The binding site on this ferredoxin from Teredinibacter turnerae poses a problem of mixed chemistry. Lysines and histidines lie close to acidic side chains and small polar loop residues, so an antibody must find partners for charges and hydrogen-bonding groups while still fitting closely against the surface.

Target: MAKAQLTFKDIDLTLTVPVGVRVIEISDKLGSGIIYGCREGDCGTCLMKVDEGWSNLSTISVVEDKILRENSAGKHHRLACQAQVLGDVTVSPA

Starting antibody Fv: VH: EVKLEESGGGLVQPGGSMKLSCVASGFTFSSYDFNWVRQSPEKGLEWVAEIFGGVPDGGTHYAESVKGRFTISRDDSKSSVYLQMNNLRPEDTGIYYCTRTKNTVLAYWGQGTLVTVSA VL: DIVLTQSPASLAVSLGQRATISCRASESVTVGRTKELNWFQQKPGQPPKLLIYSASKLASGVPARFSGSGSGTDFSLNIHPMEEDDIAMYFCQQNFSDEETFGGGTKLEIK

Predicted complex (target, then binder):
């Protein structure tokens, strides 16, 4: 099983996680400041900043892109409920 | 120590081509994103292009003013970033800096290489 | 793209006094906790050097006499006390939008 390092910058914590896991699946359990409302990408409450490793997240779907735009997201933002970890990445609350 | 060294600048006529190189050391090259930023007296500092690190074939982005004419690329085996510049214009004249990000910001800069586009 | 307007274009400050440089963005460079407005110092013959990131966070090795503040569209860089080593050009920069942009710069001198 392929593994990657996921770092939550706000709590200074790095975990080894399975490749393909969604960021919210891990952050929810850790007390990170990344919050969520729906887990399906419908509401944009799980907005996070990608501090390092942008290319190591799954590609942005049409649905995610729409929600990011609706929430006035910056160029370094993803939805934690949509983004899957494919390689080493560092994230923080938006 | 993070080090970035640009090369390949010089004098070129309008419509010409030039390729800039940036050799990096002091860190694990493949994990990081790189940018080119240029500076001229007339336009100040301008972001030019970005290439992401991580998985192979990381993405690229370009300023609208250079899109279609410039290509950023990288060779991880040589710890190098490149900027291929085609159809050069006098407005492209400036010092070109290679930069590496930290926390999404342009934290590390090379010394720059001068590009002069003049008849 | 987001236009950054710096003021003043030139500023002379006595040693030991406070220097304040402003940067106004044409659109917000903030959402939630994210403040993607950064400050750079540039001395003649040198590349820009990162001073402040995320509006108010000091870059590594930068003296505490530098500080930044602001949100949304209005930001400031403060230098107090002013020292001779601080004579330089200062630029704000945003990395919020797809096309990153810089301010026009502020020349800081000793009065």

H: and L: mark the antibody's heavy and light chains, numbered sequentially along each; residues without a prefix belong to the target. All structures and binding outcomes here are computed, and none is measured in the lab. Each candidate is compared with the template, the best design so far.

What is the predicted verdict on H:N103F: tighter, looser or the same binding?

Result: Tighter. In CDR-H3, the asparagine hydrogen-bonds to K9 and rests against it. Phenylalanine gives up that bond but spreads across K9, D51 and E52, keeping the backbone hydrogen bond to E52. L:E36 also gains a salt bridge to K49. Even charged side chains have nonpolar stems, and covering them probably outweighs the lost bond. This candidate becomes the template.

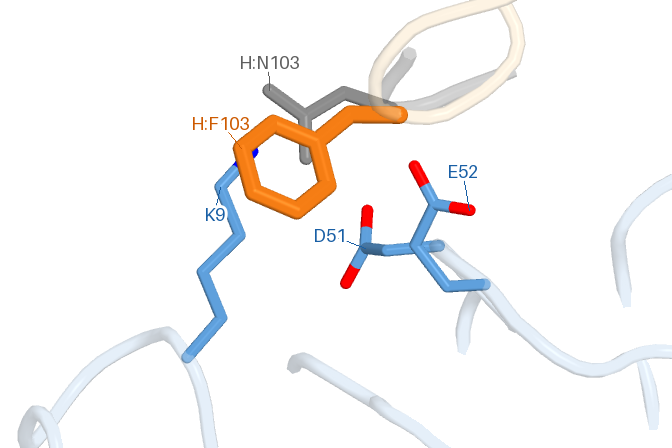
H:N103F beside K9, D51 and E52, with the old side chain gray, the new one orange and target residues blue. Only one of the repeated predictions is pictured each time, with dashes for its possible hydrogen bonds; a bond that most other predictions lack is treated as absent in the text.

Is the candidate with H:K102F and L:F96L predicted to be the better binder?

Result: No, predicted far worse. H:102 in CDR-H3 loses its faint touch on E52. In CDR-L3, leucine keeps the backbone bond to K75 and the contact with G74, but misses A73. L:V31 moves from L47 to H77, and L:N95 stops packing against H76. Poorer light-chain fit may contribute, but either substitution could be responsible. The template stays.

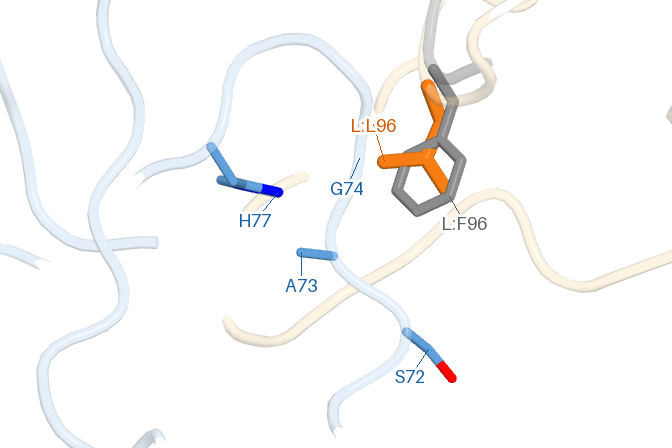
L:F96L with S72, A73, G74 and H77.

In the model, do H:F52H and L:D98T together weaken or strengthen the grip?

Result: They strengthen it. Histidine in CDR-H2 lies against W54 as phenylalanine did, offering a more polar ring. Threonine in CDR-L3 loses the backbone hydrogen bond to K75 and only grazes it. Meanwhile L:V31 trades L47 for S72, and L:E36 gains a hydrogen bond to H76. The benefit may come from this light-chain adjustment, though neither substitution can be credited alone. Both join the template.

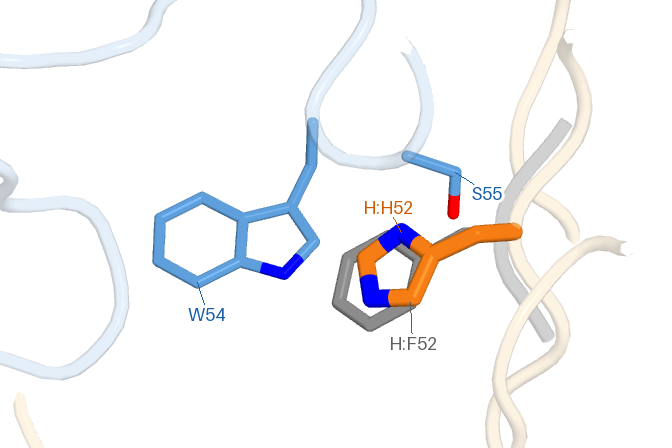
H:F52H with W54 and S55.

Do H:E50F and H:T104S make predicted binding tighter, looser or the same?

Result: Much looser. Phenylalanine in CDR-H2 packs against K75 and H76 but cannot replace the glutamate's salt bridge to K75. Serine in CDR-H3 loses threonine's hold on K49 and hydrogen-bonds to D51 instead. The pose shifts: H:H52 gains a bond to the K75 backbone, but the H:F103–D51 and L:V31–S72 contacts and the L:T34–H77 hydrogen bond disappear. Leaving two lysines with fewer partners is a plausible cost. Neither substitution is kept.

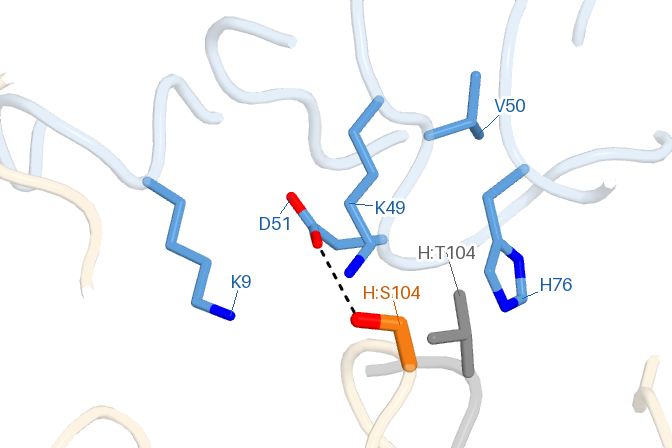
H:T104S with K9, K49, V50, D51 and H76.

Is the H:G54K and H:V105L candidate expected to bind better?

Result: No, far worse. H:54 in CDR-H2 only brushes N56 either way, and H:105 in CDR-H3 has no lasting target contact. The contacts do not explain the drop; an effect on loop shape is possible. The template is unchanged.

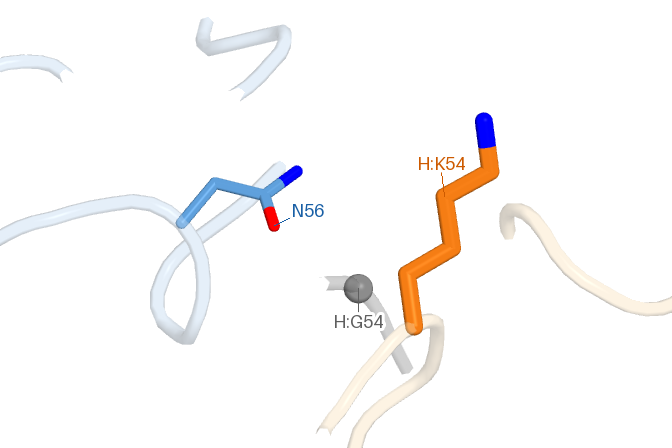
H:G54K near N56.

Does L:E100G weaken or strengthen the modelled grip?

Result: It weakens it. This CDR-L3 glutamate forms a salt bridge with K75, and glycine leaves nothing to reach the target. The single substitution suggests that K75 benefits from this acidic partner even with H:E50 present. The glutamate stays.

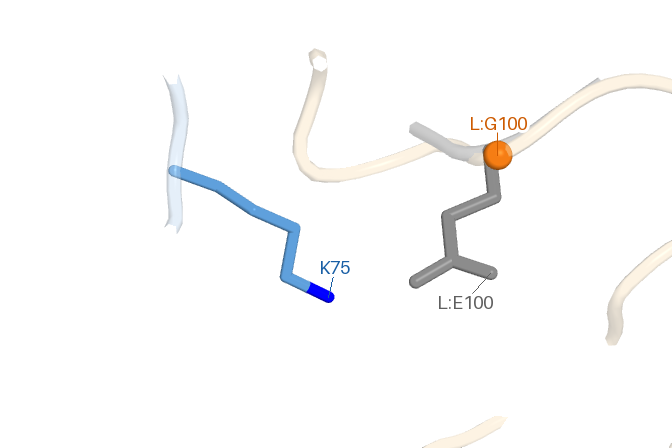
L:E100G near K75.

What is the computed verdict on H:T104L with L:S97E?

Result: Much looser. In the template, H:T104 hydrogen-bonds to K49 and fits against K49, D51 and H76, while L:S97 in CDR-L3 skims K75. The candidate has no reliable pose, so its contacts cannot be read. Leucine is larger and lacks the hydroxyl, which may suit this polar spot poorly, but the added glutamate could also be at fault. Both are dropped.

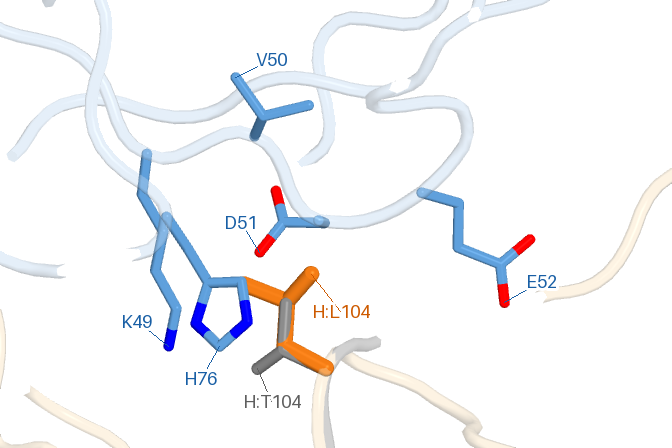
H:T104L with K49, V50, D51, E52 and H76.

Is the H:D57N candidate predicted to be the better binder?

Result: No, predicted comparable. Aspartate and asparagine at this CDR-H2 position both make only glancing contact with S55. Removing the charge creates no new interaction here, and the template stands.

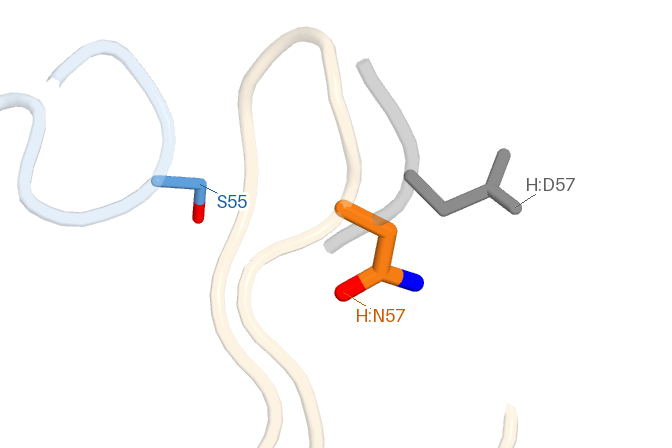
H:D57N near S55.

Is H:Y32D expected to weaken or strengthen the grip?

Result: Neither; it is essentially unchanged. The CDR-H1 tyrosine scarcely reaches E52. Aspartate puts a like charge near that glutamate, while H:V55 gains contact with S55. Any repulsion seems small or offset. Tyrosine stays.

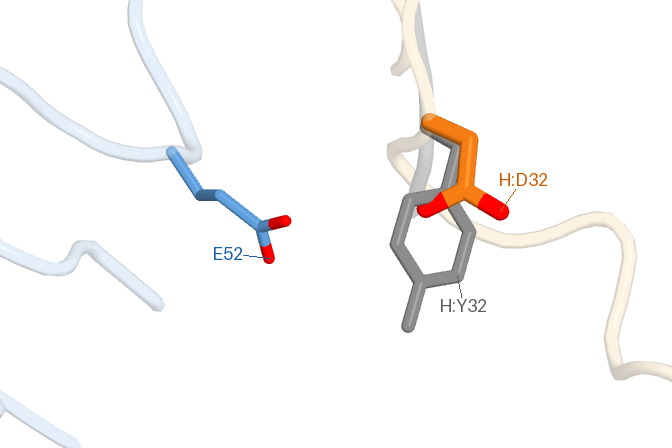
H:Y32D near E52.

With H:V55I and L:S97A, is predicted binding tighter, looser or the same?

Result: About the same. H:55 in CDR-H2 keeps its backbone hydrogen bond to N56, and L:97 remains at the fringe of K75. Neither side chain appears to do much at the interface. The template is retained.

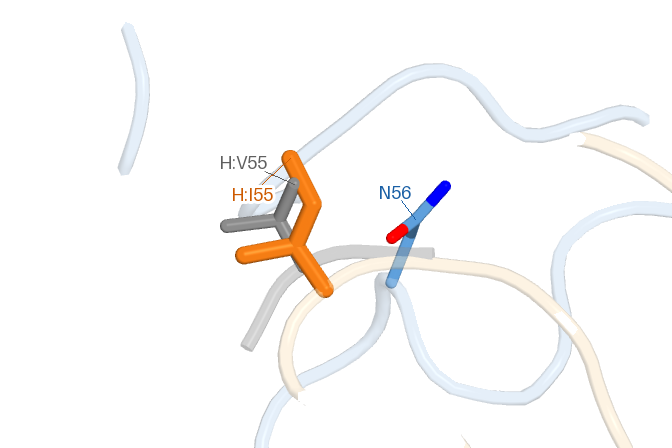
H:V55I near N56.

Does the model make H:T101I with L:F96N the better binder?

Result: No, worse. H:101 in CDR-H3 stays marginal to E52. Asparagine at L:96 preserves the backbone bond to K75 but loses the packing on A73 and G74, and L:V31 picks up H77. As with leucine, lost coverage of these small residues may matter, although both replacements come with a second substitution. Neither change is kept.

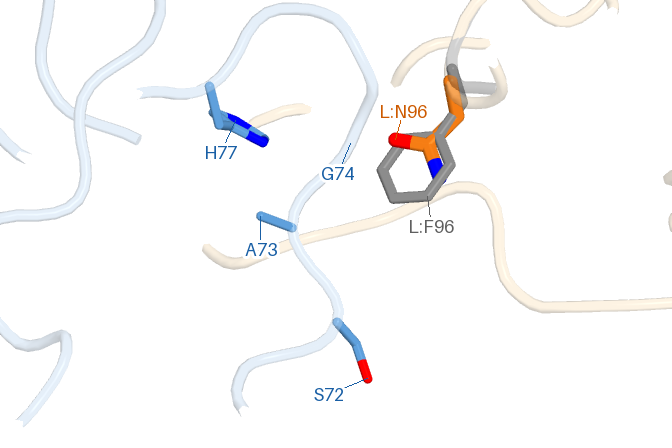
L:F96N with S72, A73, G74 and H77.

Do H:F103N and L:N95Y weaken or strengthen the predicted grip?

Result: They weaken it greatly. Asparagine at H:103 keeps K9 contact and the backbone bond to E52, but no longer covers D51 and E52. Tyrosine in CDR-L3 loses the backbone bond and close fit to H76, and the L:V31–S72 and L:E36–H76 interactions vanish. The first candidate suggests that reverting H:103 costs something; tyrosine's bulk may add to it. The template stays.

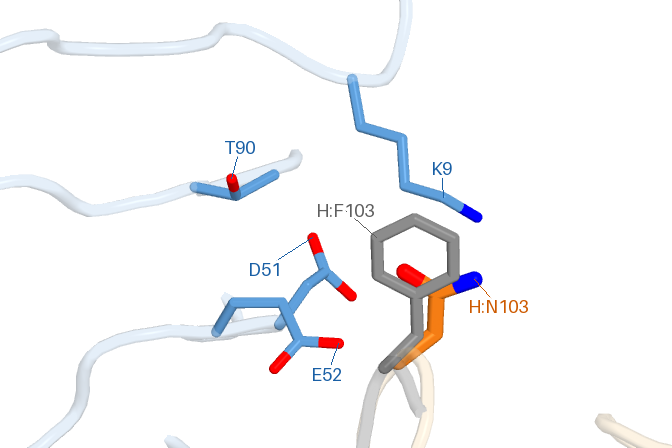
H:F103N with K9, D51, E52 and T90.

What is the modelled verdict on H:V55G?

Result: About the same. The hydrogen bond to N56 uses the backbone, so it survives removal of the side chain. Valine, isoleucine and glycine all appear tolerated. The template is unchanged.

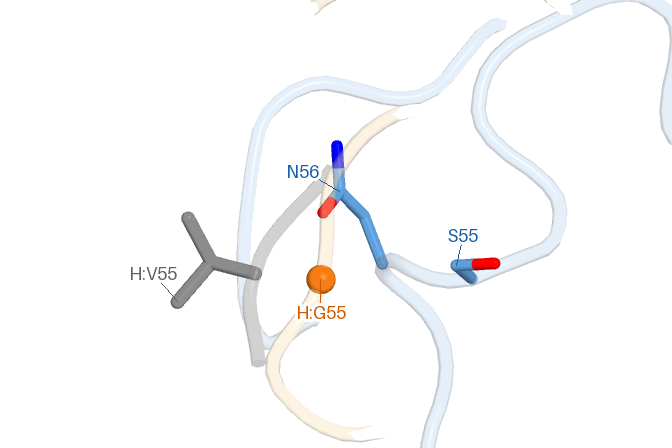
H:V55G with S55 and N56.

Is the candidate combining H:V55G and H:D57N predicted to be the better binder?

Result: Yes, predicted better. The backbone bond from H:55 switches from N56 to S55. H:N57 now forms a backbone-to-backbone bond with S55, hydrogen-bonds to the L57 backbone and packs against T59, while H:P56 reaches L86. Each substitution alone makes no clear difference on the same template, so the gain depends on the pair. Glycine probably lets CDR-H2 settle where asparagine, which unlike aspartate has a side-chain hydrogen-bond donor, can engage the target. Both enter the template.

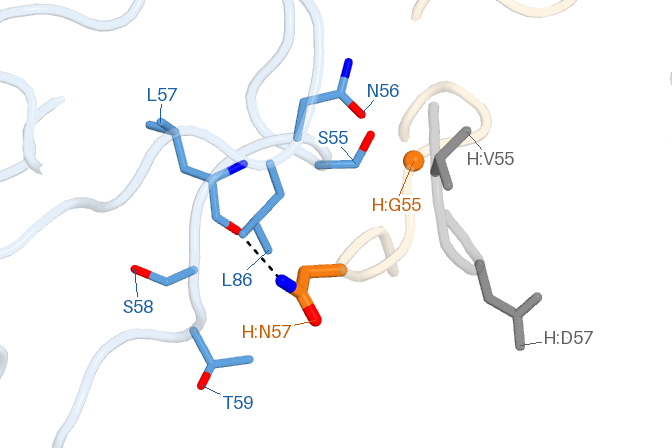
H:D57N and H:V55G with S55, N56, L57, S58, T59 and L86, the old binder laid onto the new pose.

Does H:K102Q weaken or strengthen the computed grip?

Result: Neither, to any clear degree. Lysine and glutamine both hardly touch E52, so the positive charge seems dispensable. This does not establish whether the earlier phenylalanine is tolerated here. Lysine stays.

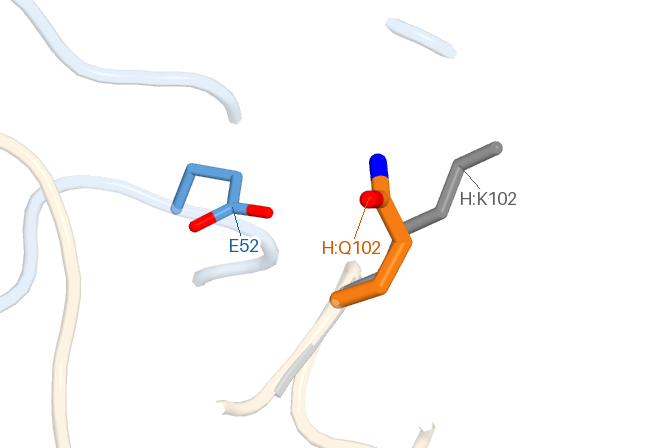
H:K102Q near E52.

The best design carries H:F52H, H:V55G, H:D57N, H:N103F and L:D98T. It has a confidently modelled interface and is predicted to bind far better than the starting antibody.

Final design: VH: EVKLEESGGGLVQPGGSMKLSCVASGFTFSSYDFNWVRQSPEKGLEWVAEIHGGGPNGGTHYAESVKGRFTISRDDSKSSVYLQMNNLRPEDTGIYYCTRTKFTVLAYWGQGTLVTVSA VL: DIVLTQSPASLAVSLGQRATISCRASESVTVGRTKELNWFQQKPGQPPKLLIYSASKLASGVPARFSGSGSGTDFSLNIHPMEEDDIAMYFCQQNFSTEETFGGGTKLEIK

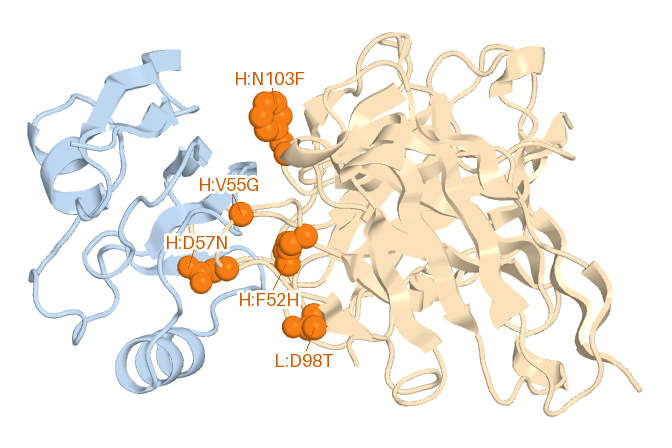
The final complex, with the target pale blue, the binder pale orange and side chains that differ from the start as orange spheres.

The predictions favor acidic partners for K75, supplied by L:E100 and H:E50, and a broad aromatic ring at H:103 over K9, D51 and E52. In CDR-H2 they favor glycine at H:55 together with asparagine at H:57 along the target's S55 to T59 loop, with a ring at H:52 against W54.

On evidence from paired substitutions only, they also favor a small hydroxyl-bearing threonine at H:104 for K49, phenylalanine at L:96 over A73 and G74, and a compact asparagine at L:95 beside H76. L:E36, L:T34 and L:R33, which are never varied, complete the modelled interface at H76, H77 and the target's C-terminus.

The changes to avoid are those that strip K75 of a salt bridge and, less certainly, those that add bulk at H:104 or L:95 or shrink L:96. Faint contact is no guarantee that a position can change freely, as the H:54 and H:105 pair shows.